Antibody Fv mutations against a Flavobacterium DUF4878 domain-containing protein

The starting design is an antibody Fv that sits across the strands of a Flavobacterium DUF4878 domain-containing protein, with VH also reaching a loop and a helix.

Target: MKKNYILILVFFILTLNSCSNSPQIKAESAVKDYLQENLNNPDSYCPISFSKVKTFSSGTNTSYSITHVYSLLNSDKDRVKMTVSFLLNTDFTLQEVELITINGDYGLM

Starting design: VH: QVQLQESGPGLVEPSGTLSLTCAVSGGSTSSDVWFTWVRQTPGTGLEWIGEINFDGRTYYNPSLKSRVTISVDKSKNQFSLKLSSVIAADTAAYYCARDKDDTGAVVYWGQGTLVTVSS VL: DIQMTQSPSSLSASVGDRVSITCRASQNIIFFLNWYQQKPGKAPKLLINAASNLQSGVPSRVSGSGSGTDFTLTISSLQSEDFATYYCQQDIVPPYTFGQGTKVEIK

Here is the predicted structure of the unmutated complex.
Amino acid sequence: MKKNYILILVFFILTLNSCSNSPQIKAESAVKDYLQENLNNPDSYCPISFSKVKTFSSGTNTSYSITHVYSLLNSDKDRVKMTVSFLLNTDFTLQEVELITINGDYGLM
Amino acid sequence: QVQLQESGPGLVEPSGTLSLTCAVSGGSTSSDVWFTWVRQTPGTGLEWIGEINFDGRTYYNPSLKSRVTISVDKSKNQFSLKLSSVIAADTAAYYCARDKDDTGAVVYWGQGTLVTVSS
Amino acid sequence: DIQMTQSPSSLSASVGDRVSITCRASQNIIFFLNWYQQKPGKAPKLLINAASNLQSGVPSRVSGSGSGTDFTLTISSLQSEDFATYYCQQDIVPPYTFGQGTKVEIK
Repeated sequence: MKKNYILILVFFILTLNSCSNSPQIKAESAVKDYLQENLNNPDSYCPISFSKVKTFSSGTNTSYSITHVYSLLNSDKDRVKMTVSFLLNTDFTLQEVELITINGDYGLM
Repeated sequence: QVQLQESGPGLVEPSGTLSLTCAVSGGSTSSDVWFTWVRQTPGTGLEWIGEINFDGRTYYNPSLKSRVTISVDKSKNQFSLKLSSVIAADTAAYYCARDKDDTGAVVYWGQGTLVTVSS
Repeated sequence: DIQMTQSPSSLSASVGDRVSITCRASQNIIFFLNWYQQKPGKAPKLLINAASNLQSGVPSRVSGSGSGTDFTLTISSLQSEDFATYYCQQDIVPPYTFGQGTKVEIK
């Protein structure tokens, strides 16, 4: 019983990946994966929106930038909205993370 | 060479629908190309309306979100703007634009078209 | 929304002058700041993206600097074709807001 569910999930994930090759989709997936792996409470994570991905070149290096708006529960169990900018390498590994705002009030809350 | 041309009625009655089309010629058809609508008035300056990619993913200015629809027609290489329930403040020059494939910066602009909302 | 404030709103200058235009964001935008030039009856033209990245075909007398909240566009030796209105724009988070513009006029 459990083996069949695991095989179905793996097959579903594999088919989704083969259909989603754009830099936008790859950047969004990389950010979501990073947050699932690095948040203290990943089960509370709710994605809200993404910016379009931007490409930057510095000499021979190319980077992707994407801003993500999401919510999560803080340590007081209040739901907060985060706006965070992510800088990715050309292989979509994380290079840098910068917090922009919390609760939409420009990091003052 | 990428070229963009706005078209549509230059005069719209109050409470009606502003409807514009942007015809795109030249350039590559990357799946990550984004198309943008921007408007301009002497009083409010430049205002970003929203953007769409070839897959139809859209982002809208929250100030207009309830009234705005941006769509793409891949077969005609066109994208469009509809703004419903127009008021005098929607009188502006409307520009369609496209980003450069690999920078995300908005580089290619149409000539702009004036739309007047008058009774 | 992120507010973008330019200074000055207008300036008068002569050919050969060095001019600087500032742009302040209401919050940190890192380096996600674009500069546009617009002449009457024309669409805006992108000069600089990412605060300092000069677009192809833009003369080297034009430069951009800054990060965080404070940004500057500089024209080191003003030419006749530089008389225009200049706009900054942030593109870190939608809506991608513009500054109110700076008109550069001939003295």

Numbering is sequential along each chain. VH Trp34, Glu51, Asp99 and Gly104 surround target Lys52, while VL covers target Lys54, Phe56, Thr67 and Ile100. All structures are predicted, and each binding change reflects how a model rates the variant's interface, with nothing measured.

Round 1. VH p.Arg57Asp with VL p.Phe31Ile is predicted to be strongly deleterious. In the starting design, VH Arg57 forms a salt bridge with target Glu28, and VL Phe31 rests on target Phe56. The variant cannot be placed reliably, so repulsion between the new aspartate and target Glu28 is only a possible cause.

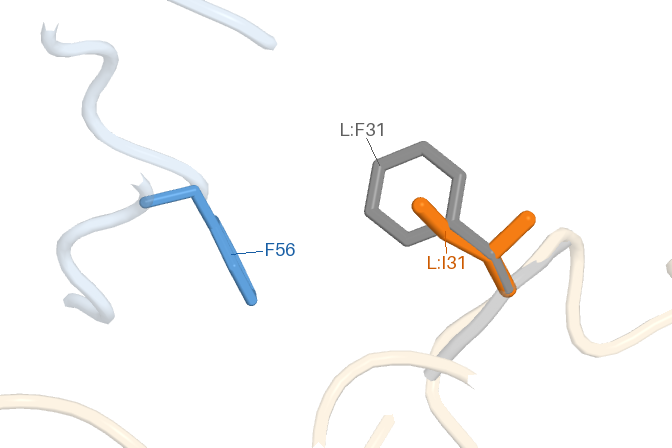
VL p.Phe31Ile near target Phe56, overlaid on the earlier pose, with the old side chain gray, the new one orange and the target blue. Here and below, any dashes link polar atoms that lie close in one sampled model; some don't hold up in repeat predictions, and the text doesn't count them.

Round 2. With VL p.Ala50Phe and VL p.Asp91Trp, computed binding goes down sharply. VL Ala50 originally touches target Phe56, and VL Asp91 lies against target Lys54, hydrogen bonding to it through its own backbone. The large rings may crowd this area, but no dependable pose is available to show it.

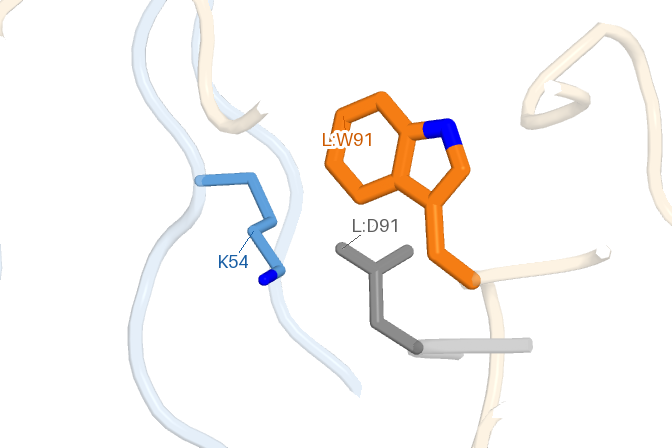
VL p.Asp91Trp beside target Lys54.

Round 3. VH p.Ala105Ile is predicted to be highly beneficial and becomes the running best. Alanine has no stable contact, whereas isoleucine reaches target Lys54, probably giving the lysine's hydrocarbon stem a nonpolar surface to lie against. VH Asp32 also gains a hydrogen bond to target Ser22 and VL Val93 meets target Thr83, while VH Asp102 loses its backbone bond to target Thr55.

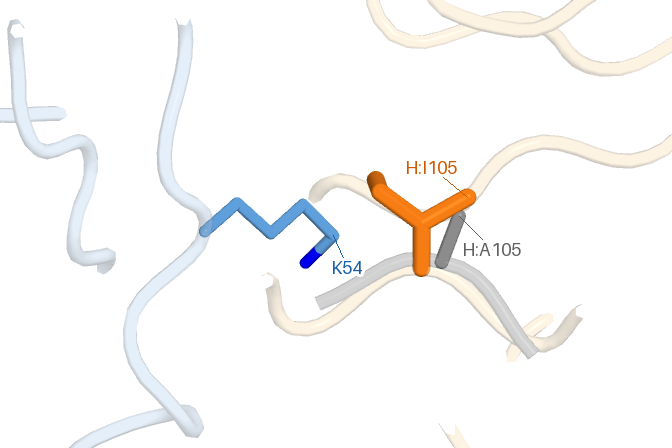
VH p.Ala105Ile beside target Lys54.

Round 4. VL p.Phe32Lys makes the modelled interaction much weaker. The phenylalanine nestles among target Lys54, Phe56 and Ser65, and lysine offers only a hydrogen bond to that serine. Lost ring packing and a positive charge near target Lys54 are both plausible costs.

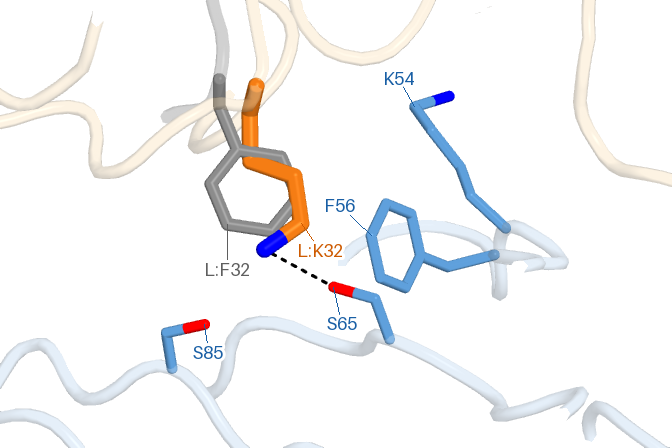
VL p.Phe32Lys with target Lys54, Phe56 and Ser65.

Round 5. VH p.Gly104Asp plus VL p.Ile92Trp comes out behind in the prediction. The aspartate replaces glycine's backbone bond to target Lys52 with a salt bridge and engages target Thr55. The tryptophan trades target Thr67 and Ile100 for a patch including target Ser85, Phe86 and Leu87. However, the pose shifts and VH Thr103 loses its backbone pairing with target Thr55, suggesting that the new contacts come at the expense of the original fit.

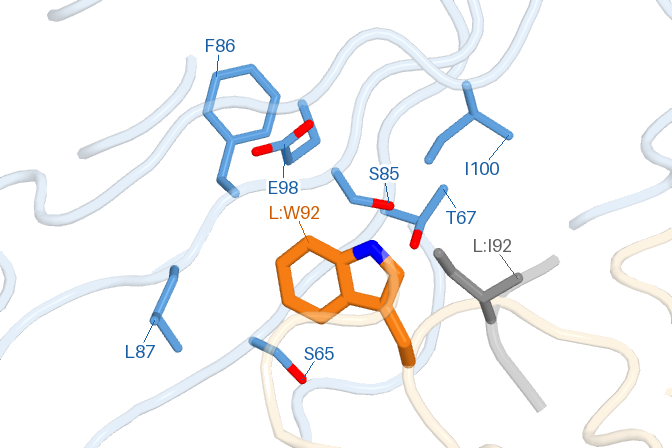
VL p.Ile92Trp with target Thr67, Ser85, Phe86, Leu87 and Ile100.

Round 6. VH p.Ile105Leu with VL p.Ala50Phe is predicted to be neutral and is not kept. Leucine makes no lasting contact, while phenylalanine turns a glancing touch on target Phe56 into packing against target Thr55 and Phe56. A loss and a gain may cancel. That the ring fits here points to VL p.Asp91Trp as the likelier problem in round 2.

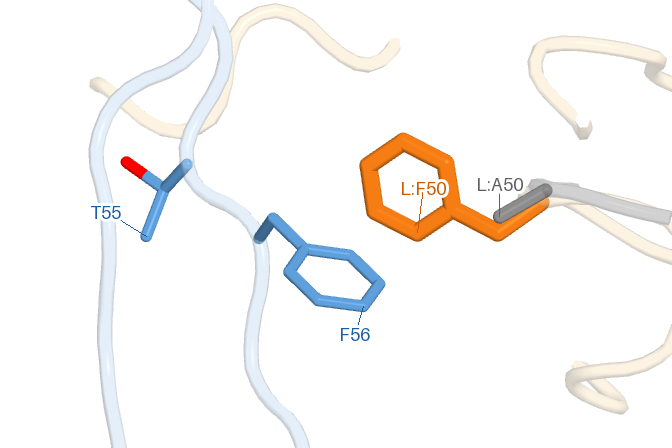
VL p.Ala50Phe beside target Thr55 and Phe56.

Round 7. VH p.Trp34Asp and VH p.Arg57Asn together are predicted to be severely damaging. They remove the ring lying against target Lys52 and the charge paired with target Glu28. Either loss could matter, and the variant's placement is too uncertain to tell.

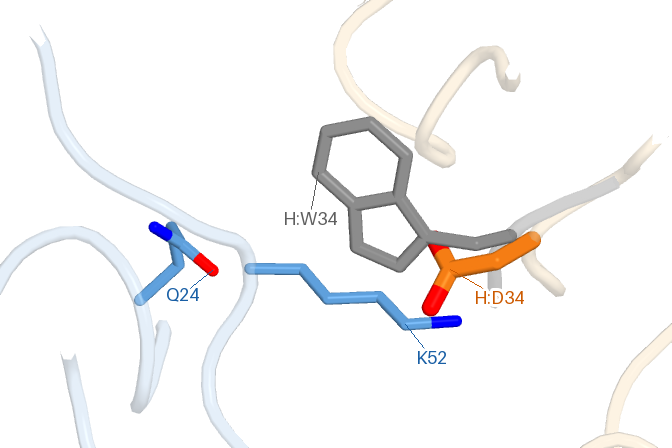
VH p.Trp34Asp overlaid on the earlier pose, near target Gln24 and Lys52.

Round 8. After VH p.Asp32Asn and VH p.Glu51Val, computed binding goes down. The asparagine touches target Pro23 instead of hydrogen bonding to target Ser22, and valine gives up the salt bridge to target Lys52. New hydrogen bonds elsewhere, including VH Asp55 to target Ser22, apparently do not compensate.

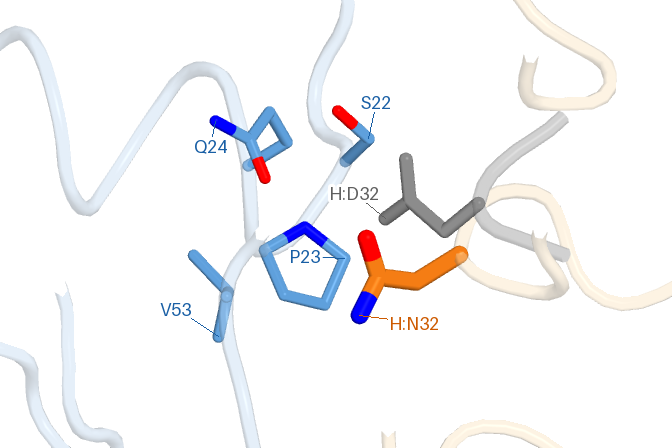
VH p.Asp32Asn with target Ser22, Pro23 and Gln24.

Round 9. VH p.Glu51Gln with VH p.Arg57Lys comes out far behind in the prediction. Both look conservative, but they alter the salt-bridge partners of target Lys52 and Glu28. Glutamine lacks the charge, and lysine lacks arginine's reach and forked tip. This may explain the result, though the model finds no trustworthy pose.

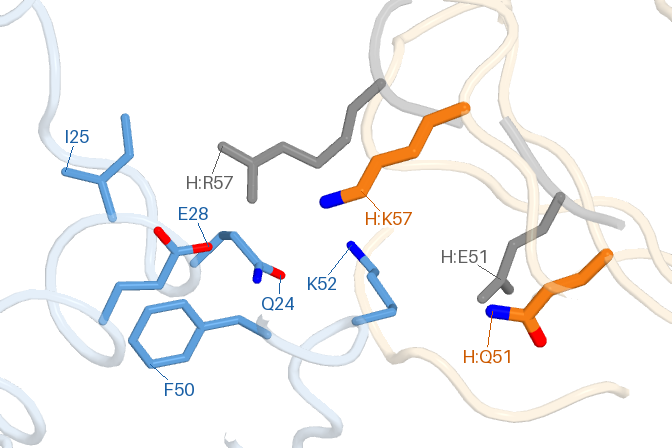
VH p.Arg57Lys and VH p.Glu51Gln with target Glu28, Phe50 and Lys52.

Round 10. VH p.Phe54Tyr with VL p.Phe31Val is predicted to be advantageous, and both join the running best. Neither ring at VH 54 makes a stable target contact, and valine leans on target Phe56 as phenylalanine does. A ring thus seems unnecessary at VL 31, but the contacts do not explain the gain.

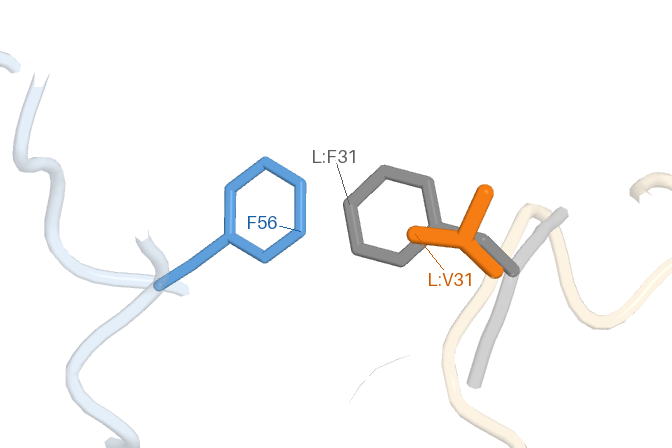
VL p.Phe31Val beside target Phe56.

Round 11. With VH p.Arg57Asn and VL p.Phe32Asp, the modelled interaction gets weaker. The salt bridge to target Glu28 disappears. VL Asp32 keeps contact with target Phe56, although VL Val31 loses it, and VL Asp32 and Asp91 now form salt bridges with target Lys54. An acid may suit this spot better than the lysine of round 4, without making up for the lost ring and arginine.

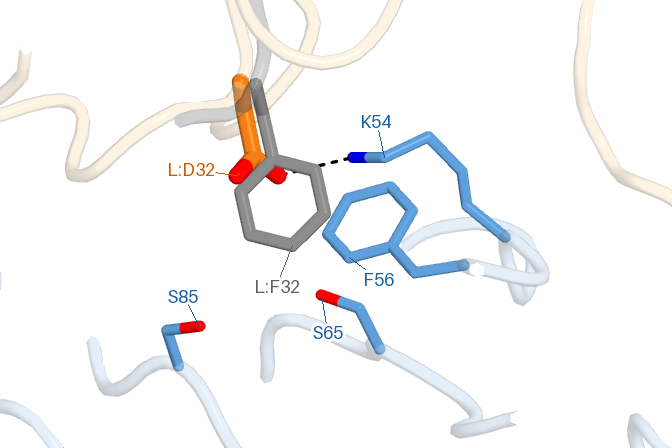
VL p.Phe32Asp with target Lys54, Phe56 and Ser65.

Round 12. VH p.Tyr59Asp and VL p.Asn53Gln send computed binding up, and both are carried forward. VH 59 gives up its hydrogen bond to the backbone of target Phe50 and its contact with target Ser51. Glutamine, one methylene longer than the unengaged asparagine, reaches the backbone of target Ser57. That new hydrogen bond may drive the gain, but neither mutation is tested alone.

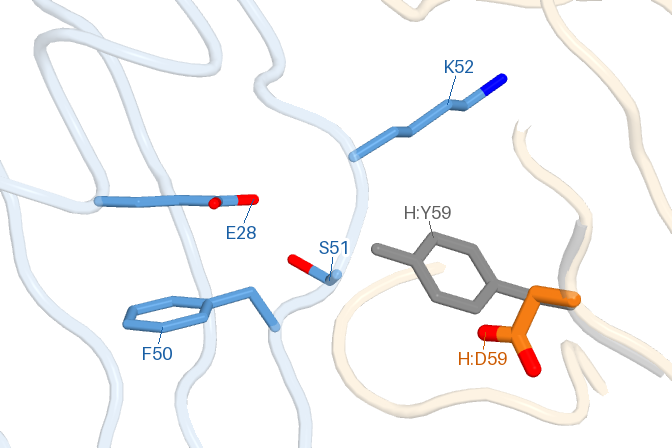
VH p.Tyr59Asp with target Phe50, Ser51 and Lys52.

Round 13. VH p.Asp102Asn plus VL p.Ala50Val is predicted to be deleterious. VH 102 only grazes the target before and after, and valine meets target Phe56 just as alanine does. VH Asp32 loses a hydrogen bond to the backbone of target Gln24, but the contacts at the mutated sites offer no clear explanation.

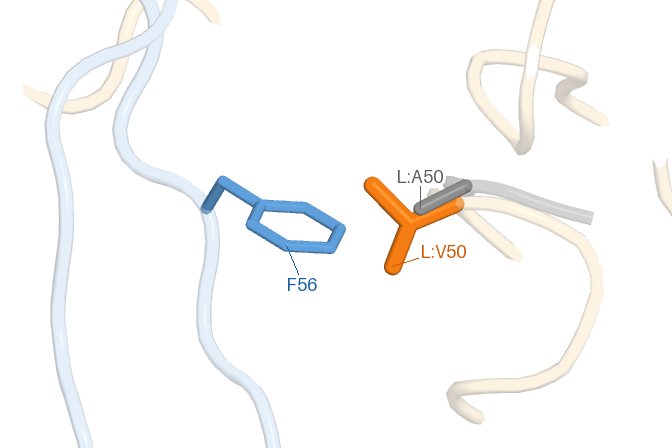
VL p.Ala50Val beside target Phe56.

Round 14. VL p.Gln27Leu and VL p.Asn28Asp lower computed binding. VL 27 moves from target Thr101 to target Tyr106, VL 28 loses its hydrogen bond to target Glu98, and VL Ile30 leaves target Ile100. Aspartate cannot donate that bond as asparagine does and probably repels the glutamate, though the leucine may contribute too.

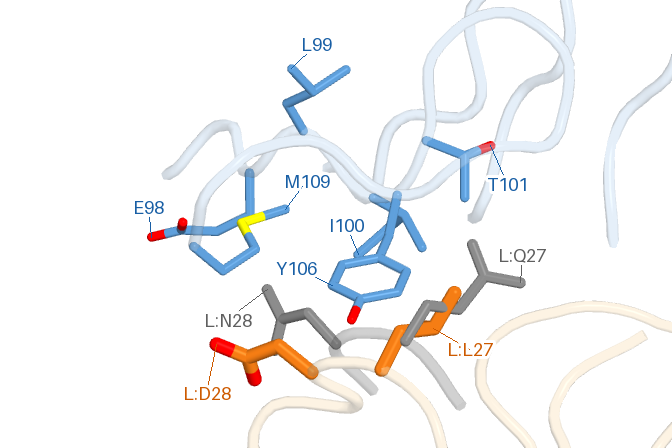
VL p.Gln27Leu and VL p.Asn28Asp with target Glu98, Ile100, Thr101 and Tyr106.

Round 15. VL p.Ile92Val is predicted to be tolerated, about level with the running best, and is not adopted. Valine preserves the backbone hydrogen bond to target Thr67 and the packing against target Ile100, so isoleucine's extra carbon seems dispensable.

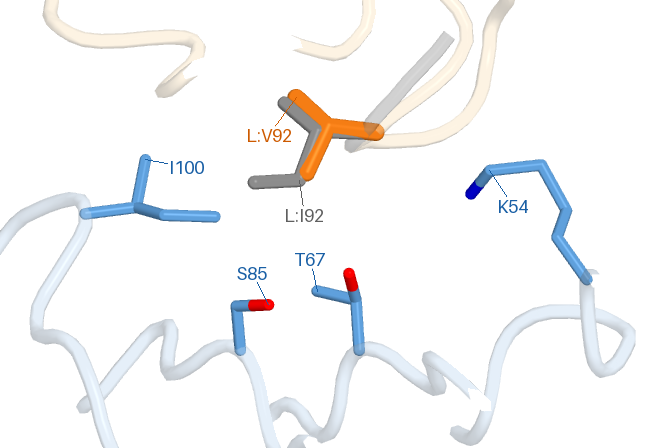
VL p.Ile92Val with target Thr67 and Ile100.

Round 16. VH p.Gly104Trp with VL p.Gln27Ser weakens the modelled interaction greatly. Tryptophan keeps the backbone bond to target Lys52 and spreads over target Pro23, Val53 and Thr55, while serine loses contact with target Thr101. VH Glu51 no longer bridges to target Lys52, and VH Thr103 again loses its pairing with target Thr55. As in round 5, a side chain at VH 104 appears to disrupt its neighbours.

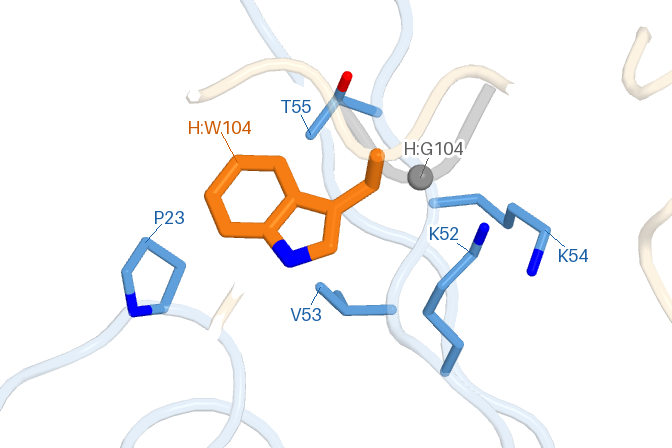
VH p.Gly104Trp with target Pro23, Lys52, Val53 and Thr55.

Round 17. For VH p.Glu51Gly with VL p.Asp91Thr, computed binding falls steeply. The original acids engage target Lys52 and Lys54 respectively. The variant has no reliable pose, but removing negative charge beside both lysines is a likely cause.

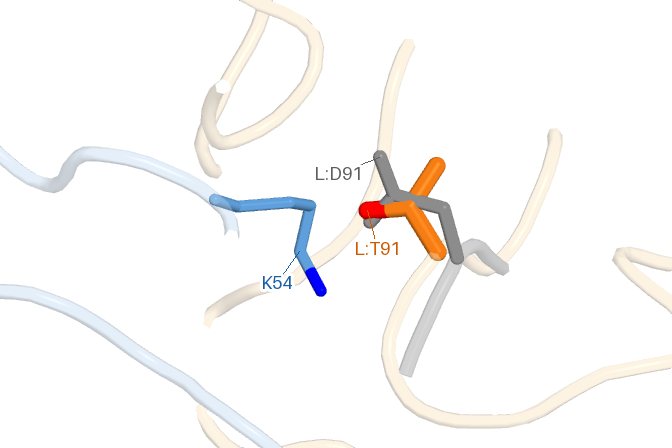
VL p.Asp91Thr overlaid on the earlier pose, near target Lys54.

The overall best is the design from round 12, carrying VH p.Phe54Tyr, p.Tyr59Asp and p.Ala105Ile with VL p.Phe31Val and p.Asn53Gln. It comes out far ahead of the start in the prediction, and its interface is modelled with confidence.

Final design: VH: QVQLQESGPGLVEPSGTLSLTCAVSGGSTSSDVWFTWVRQTPGTGLEWIGEINYDGRTDYNPSLKSRVTISVDKSKNQFSLKLSSVIAADTAAYYCARDKDDTGIVVYWGQGTLVTVSS VL: DIQMTQSPSSLSASVGDRVSITCRASQNIIVFLNWYQQKPGKAPKLLINAASQLQSGVPSRVSGSGSGTDFTLTISSLQSEDFATYYCQQDIVPPYTFGQGTKVEIK

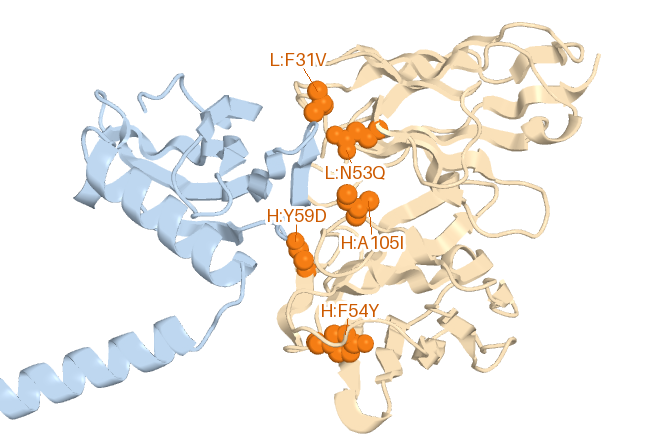
The final complex, with the target pale blue, the binder pale orange and side chains that differ from the start as orange spheres.

The predictions favor a binder built around target Lys52 and Lys54. The first is held by acids at VH 51 and 99, tryptophan at VH 34 and glycine at VH 104. The second is met by phenylalanine at VL 32 and aspartate at VL 91. Isoleucine at VH 105 gives the only large gain, although its contact with target Lys54 is not a steady feature of the final model.

Around this core, the favored design has arginine at VH 57 for target Glu28, a hydrogen-bond donor at VL 28 for target Glu98, and glutamine at VL 53 for the backbone of target Ser57. Modest nonpolar side chains at VL 31 and 92 suffice for target Phe56 and Ile100. The predictions argue against lysine at VL 32 and, on the evidence of paired mutations, against removing the acids beside the target lysines, placing acids opposite target glutamates, or adding bulk at VH 104, VL 91 or VL 92.